Let's begin with the starting design, a helical minibinder of 93 residues, and with its target, a bacterial YbjN domain-containing protein.

The starting design: NPVIDGILDVLQQVINDFVAANGADNDPEAQAKLSEDQRELNAEFVAILAEFSRKASRLPNAPSVTKEQEEQIVRDFEEFMAKYAEYLAKMAQ

The target: MSTVQTFDRNMIKNYLDSKQSWKYLQDQNGNFVVEFARDEDTGCELSLWMTVEGENKSIYAVRVYSDKRISKKDWGRAMKLCNEWNAHKRWGKAFLHINNPDTDTTAQILVEEEIDLETGIHQELLNDFTNTVFVSANNFWTEAHQKGGF

The predicted pose of the binder on its target:
């Protein structure tokens, strides 16, 4: 029976180990990354990042990046797409990330959720939270690719 | 695929060895112990590591891997290991 546990990287590892077909790496900062090949429906290669953040290391952040670079001419259209997604979808906050808006010529869209787990979490809830973000990111990019022209 | 899995095992070991030698990038005490030259070399290698990690990590998560893809990642891995050896040599100076 699952109990509330203190959140740490071991819980993320447990989730990933339960995904028998997924290969993952832990990077130089202890972050977990799963890389996916280009999918026909999404039109892009997705990267699933699972990180521990915050001063107390209690914030779990799940971020899905893609290899899609958004040209500056399309930034307005991309921001509109993300806003419509966020207004109508319960899970998976999408936004256009621009490092330097004055100088950059491309941006990327990421889909993410963060949760403060200072009081702990059940393993099954962490698994479900992570799955939900990943599925939402796939749905976002499928819609962006097939209907949005990205 | 045992070839790609083997490459990933080595890649994870390289990452672990990098952290053991240099500390995590987000650990300011560890980073303060490095010279500016060491930090620059580390940043260059982290970029190389990230690029190869993306290439290698997505193959086992794909629906299928062709023989050509497998052969290409082996060549990319050899190139990566050469860059890692060069990085280690520069850090030893």
């Amino acid at each position: 029976m699952s109990t509330v546990q203190t959140f740490d990287r071991n819980m993320i590892k447990n989730y990933l180990d339960s995904k028998q077909s997924w290969k993952y790496l832990q990077d130089q900062n202890g972050n977990f990354v799963v890389e996916f090949a280009r999918d026909e429906d999404t039109g892009c290669e997705l990267s699933l990042w699972m990180t521990v953040e915050g001063e107390n290391k209690s914030i779990y952040a799940v971020r899905v990046y893609s290899d899609k670079r958004i040209s500056k001419k399309d930034w307005g259209r991309a921001m509109k797409l993300c806003n419509e997604w966020n207004a109508h979808k319960r899970w998976g906050k999408a936004f256009l990330h621009i490092n330097n808006p004055d100088t950059d010529t491309t941006a990327q869209i990421l889909v993410e959720e963060e949760i403060d787990l200072e009081t702990g979490i059940h393993q099954e809830l962490l698994n479900d939270f992570t799955n939900t973000v990943f599925v939402s990111a796939n749905n976002f990019w499928t819609e962006a690719h097939q209907k949005g022209g990205f | 695929n045992p070839v790609i899995d083997g490459i990933l095992d080595v890649l994870q070991q390289v990452i672990n060895d990098f952290v053991a030698a240099n500390g995590a990038d987000n650990d300011p005490e560890a980073q303060a112990k490095l010279s500016e030259d060491q930090r620059e070399l580390n940043a260059e290698f982290v970029a190389i590591l990230a690029e190869f990690s993306r290439k290698a990590s997505r193959l086992p998560n794909a629906p299928s891997v062709t023989k050509e893809q497998e052969e290409q990642i082996v060549r990319d891995f050899e190139e990566f290991m050469a860059k890692y050896a060069e990085y280690l040599a520069k850090m030893a100076q």

Every structure here, and every verdict on whether an edit strengthened, weakened or maintained binding, was computed rather than measured.

The binder laid two helices across the target's strands and neighbouring loops. Along helix 1, D5 formed a salt bridge with target K23, while L8, L11, Q12, I15, F18 and V19 followed the target from K23 to Q28. In the next binder loop, D25 and N26 met target Q28 and N29. From helix 3, S57, R58, P60 and N61 reached a patch made of target K23, L25, E35, F36 and E45.

## Trial 1: L8A

Per the model, binding after L8A moved downward relative to the starting design. The leucine in helix 1 had rested against target K23, and the alanine variant could not be placed reliably. A lone methyl group was probably too short to cover the hydrocarbon part of that lysine.

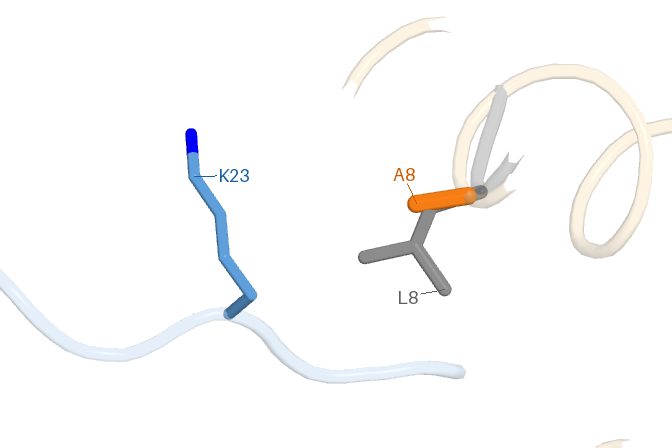
L8A beside target K23, with the variant laid onto the earlier design's pose, the old side chain in gray, the new one in orange and the target in blue. Throughout, dashed lines are the polar contacts of just the one model drawn; the text follows the consensus of the predictions, so the two can differ.

## Trial 2: A62L

As a result of A62L, predicted affinity was lost. This alanine sat in a binder loop and only grazed target A37. Leucine may have needed more room than was available, but with no dependable pose for the variant, that remained a guess. The starting design stayed in place.

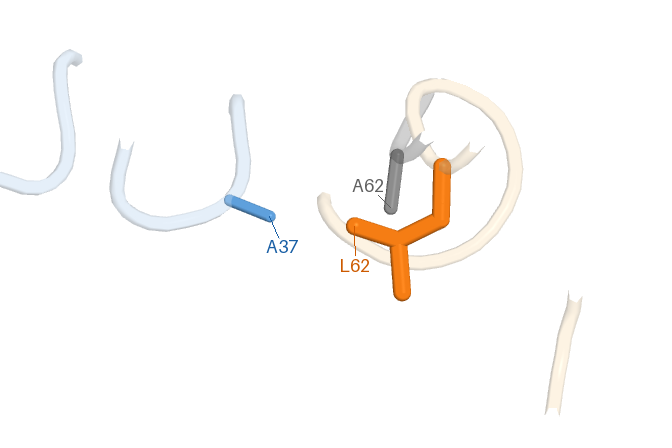
A62L near target A37, with the variant laid onto the earlier design's pose.

## Trial 3: N26H

When introduced into this binder, N26H had little effect on modelled binding. The loop asparagine had both touched target N29 and made a backbone hydrogen bond to it. Histidine kept the contact without the bond, while binder D25 also settled against N29. The changes may have offset each other, and the edit was not kept.

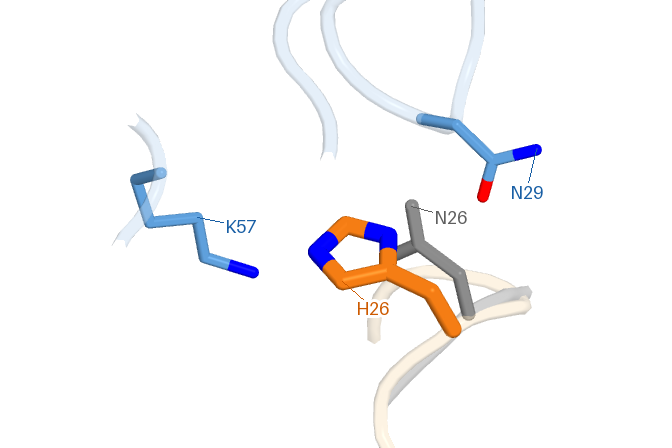
N26H with target N29 and K57.

## Trial 4: V19I

The V19I edit severely compromised predicted affinity. Valine in helix 1 had lain against target Q28, and the isoleucine variant had no trustworthy placement. Notice how small the change was: one extra carbon. That suggested a tight space, although there were no reliable new contacts to confirm it.

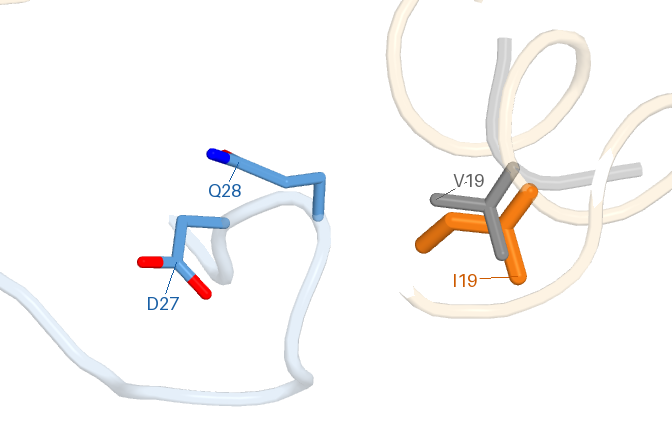
V19I with target D27 and Q28.

## Trial 5: D25P

In the model, binding after D25P moved sharply upward, and this variant became the best design so far. The loop aspartate had made a hydrogen bond to target Q28 and a backbone hydrogen bond to target N29. Proline gave up both and nestled against Q28.

How could losing hydrogen bonds help? Such bonds must compete with water, so their net value can be small. Proline restricts the backbone and offers a nonpolar ring, and it plausibly held the loop in a shape that fitted Q28.

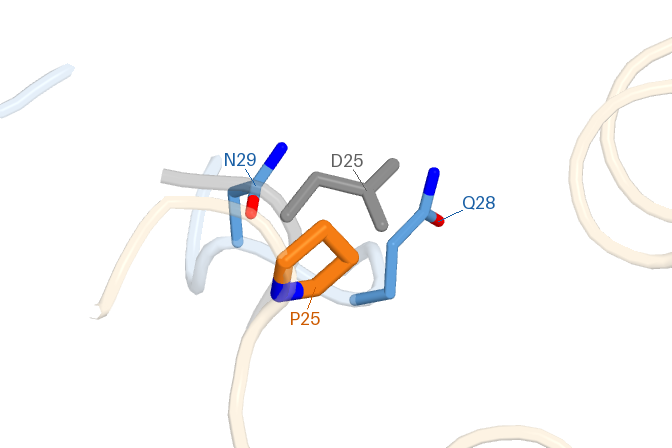
D25P with target Q28 and N29.

## Trial 6: L8P

With L8P added to the D25P design, a great deal of computed affinity was lost. Leucine had been touching target K23 and L25, whereas the variant found no convincing pose. Proline lacks the backbone hydrogen that a helix uses for its internal bonds, so it probably distorted helix 1 as well as removing leucine's reach.

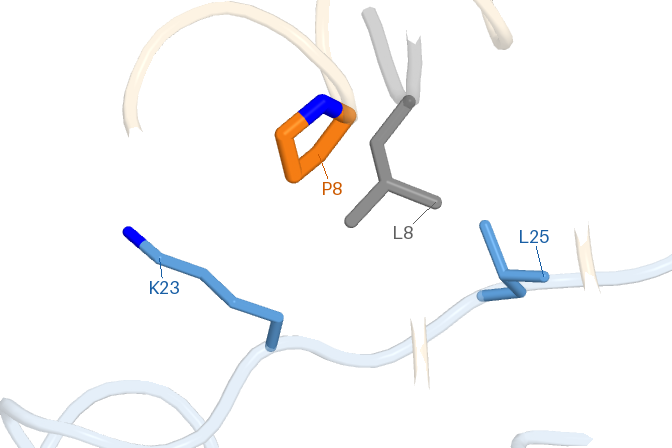
L8P with target K23 and L25.

## Trial 7: S57L

Once introduced, S57L improved predicted binding, and it was carried forward with D25P. In the best design so far, this helix 3 serine had contacted only target E35. Leucine reached target K23, Y24, L25, V33, V34 and E35. Nearby, binder R54 gained contact with target E35, while binder N61 lost target F36. The likely explanation was that a larger, nonpolar side chain filled a partly hydrophobic patch that serine had left open.

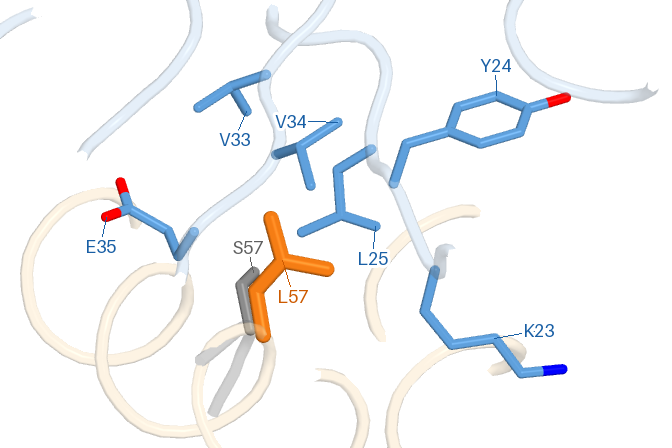
S57L with target K23, Y24, L25, V33, V34 and E35.

## Trial 8: P25Q

The P25Q edit cut deeply into expected affinity. Like proline, glutamine lay against target Q28, and it added backbone hydrogen bonds to Q28 and N29. Elsewhere, binder N61 regained target F36, and binder R58 lost target A37.

You would hardly guess the outcome from those contacts. But both aspartate and glutamine made hydrogen bonds here and fared far worse than proline, which supported the idea that the loop's shape mattered more. Proline stayed.

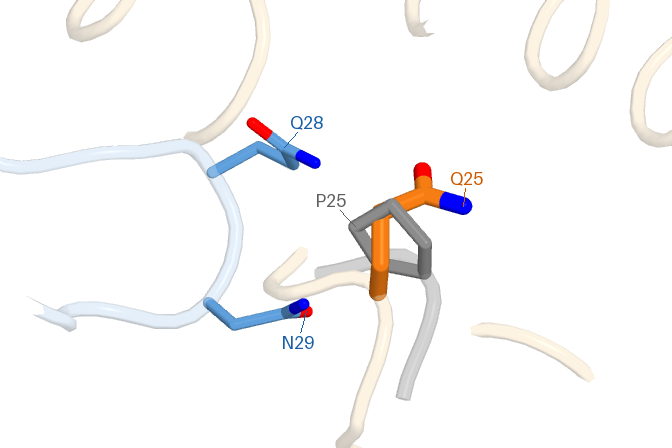
P25Q with target Q28 and N29.

## Trial 9: L8F

By the model's estimate, binding after L8F fell far below that of the best design so far. Leucine had contacted target K23, and phenylalanine touched both K23 and L25. Over on helix 3, however, R54 lost its contact with target E35 and its salt bridge with target E45, and L57 came away from target K23. The rigid ring may have made room for itself at the other helix's expense.

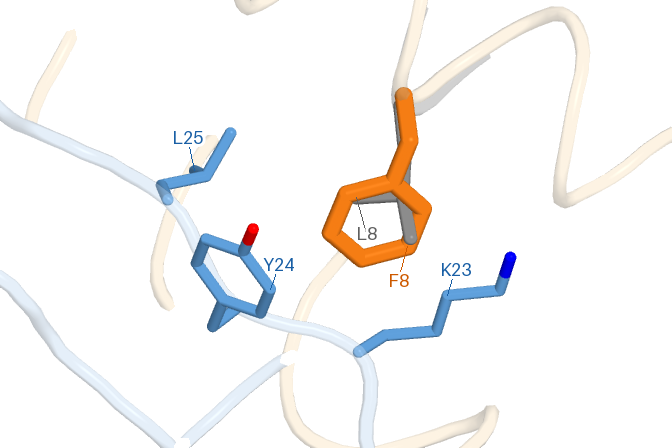
L8F with target K23, Y24 and L25.

## Trial 10: S53I

As a result of S53I, predicted affinity dropped steeply. This helix 3 serine had only brushed target L25. Isoleucine made fuller contact with it, and binder N61 picked up target F36, so the contacts did not explain the loss. Perhaps a side chain branching so close to the backbone was awkward to accommodate here.

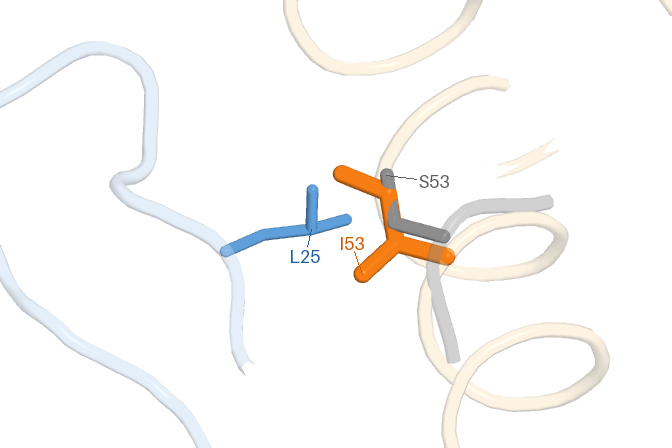
S53I with target L25.

## Trial 11: I15Q

When placed in this binder, I15Q impaired modelled binding. Isoleucine in helix 1 had covered target D27 and Q28. Glutamine still touched D27, but exchanged the packing against Q28 for a hydrogen bond. As in the binder's loop, Q28 seemed better served by a nonpolar surface than by a polar partner.

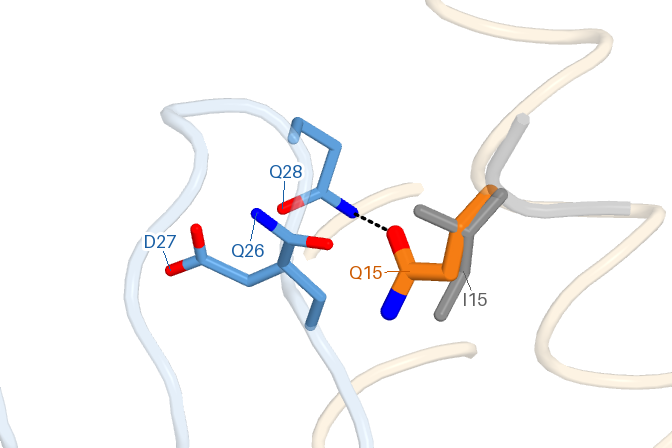
I15Q with target Q26, D27 and Q28.

## Trial 12: P60A

The P60A edit boosted predicted affinity, and it joined D25P and S57L in the best design so far. Proline and alanine both leaned on target K23, so the contacts offered no reason for the gain. The position lay in helix 3, though, and alanine suits a helix far better than proline does. It may have steadied the turn that carried binder N61.

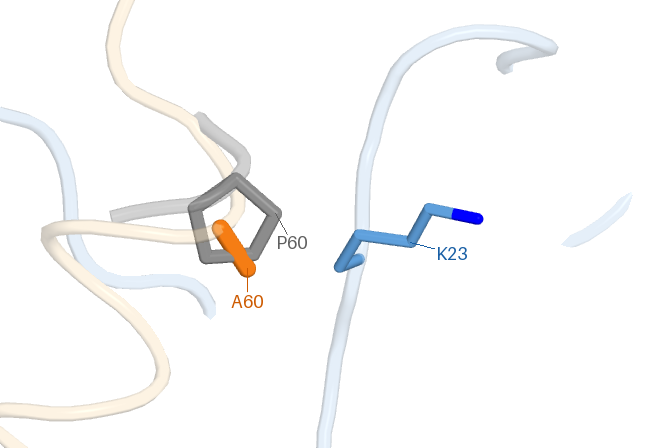
P60A with target K23.

## Trial 13: R58K

Per the model, binding after R58K moved neither clearly up nor down. Lysine reproduced what arginine had done from helix 3, lying against target F36, A37 and E45 and forming a salt bridge with E45. A long side chain with a positive tip was apparently enough. Arginine was retained.

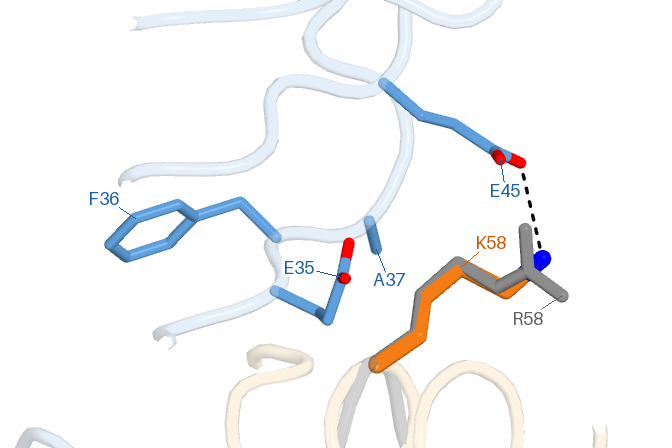
R58K with target E35, F36, A37 and E45.

## Trial 14: N61D

Following N61D, much of the computed affinity was lost. Asparagine in helix 3 had hydrogen-bonded to the target backbone at both K23 and E35. Aspartate still touched K23 but made neither bond, and the binder shifted. Its D5 and L8 lost their hold on target K23, while its I15 left target Q28 and met target L25.

The two side chains have nearly the same shape, but asparagine can donate hydrogen bonds and charged aspartate cannot. Losing that donor, and bringing a negative charge near target E35, probably dislodged an anchor.

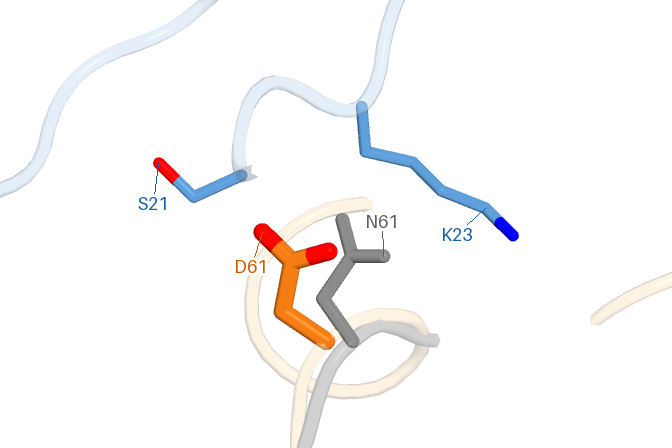
N61D with target S21 and K23, with the old binder laid onto the new pose.

## Trial 15: L8K

Introduced into the best design so far, L8K left predicted binding about the same, and it was not kept. Lysine preserved leucine's contact with target K23, reached target L25 and hydrogen-bonded to the backbone of target Y24. Binder L57 gained target V34, while binder L11 lost target L25. Lysine's flexible hydrocarbon stem could presumably stand in for leucine in a way that alanine, proline and phenylalanine could not.

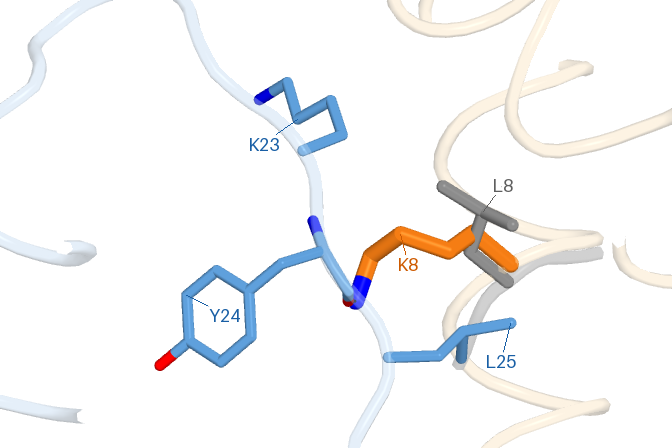
L8K with target K23, Y24 and L25.

## The design and its interface

So the best design overall carried D25P/S57L/P60A. It was predicted to bind far better than the starting design, and its interface was modelled with confidence.

Its sequence: NPVIDGILDVLQQVINDFVAANGAPNDPEAQAKLSEDQRELNAEFVAILAEFSRKALRLANAPSVTKEQEEQIVRDFEEFMAKYAEYLAKMAQ

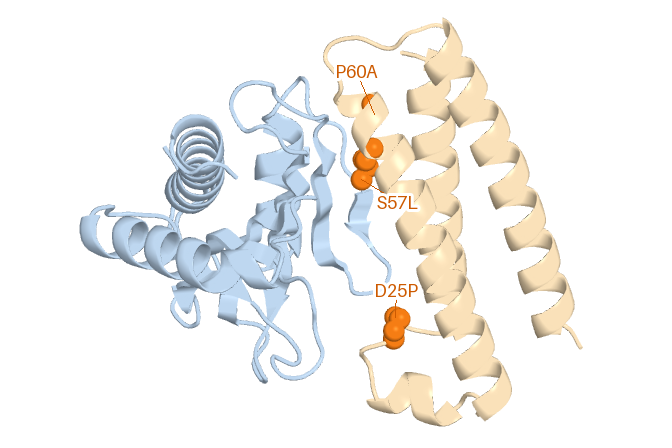
The whole final complex, with the target in pale blue, the binder in pale orange and the side chains of D25P/S57L/P60A as orange spheres.

What, then, did this target want from a binder? The predictions favored close coverage of the target from K23 to N29. Helix 1 supplied much of it through L8, L11, I15, F18 and V19, with D5 pairing with target K23 and Q12 bonding to the backbone of target Q26. Of these binder positions, only 8, 15 and 19 were varied. Position 8 did best with leucine or lysine, 15 with isoleucine and 19 with valine. In the binder's loop, proline was preferred at 25, while 26 accepted asparagine or histidine.

On helix 3, the predictions favored leucine at 57 over the patch around target L25 and V33, a long positive side chain at 58 facing target E45, helix-friendly alanine at 60, and asparagine at 61 to bond with the target backbone.

They argued against proline at the binder's helical positions 8 and 60, a very short or aromatic side chain at 8, and added bulk at 19, 53 or 62. They also argued against trading nonpolar contact with target Q28 for hydrogen bonds, and against replacing the amide of binder N61 with an acid.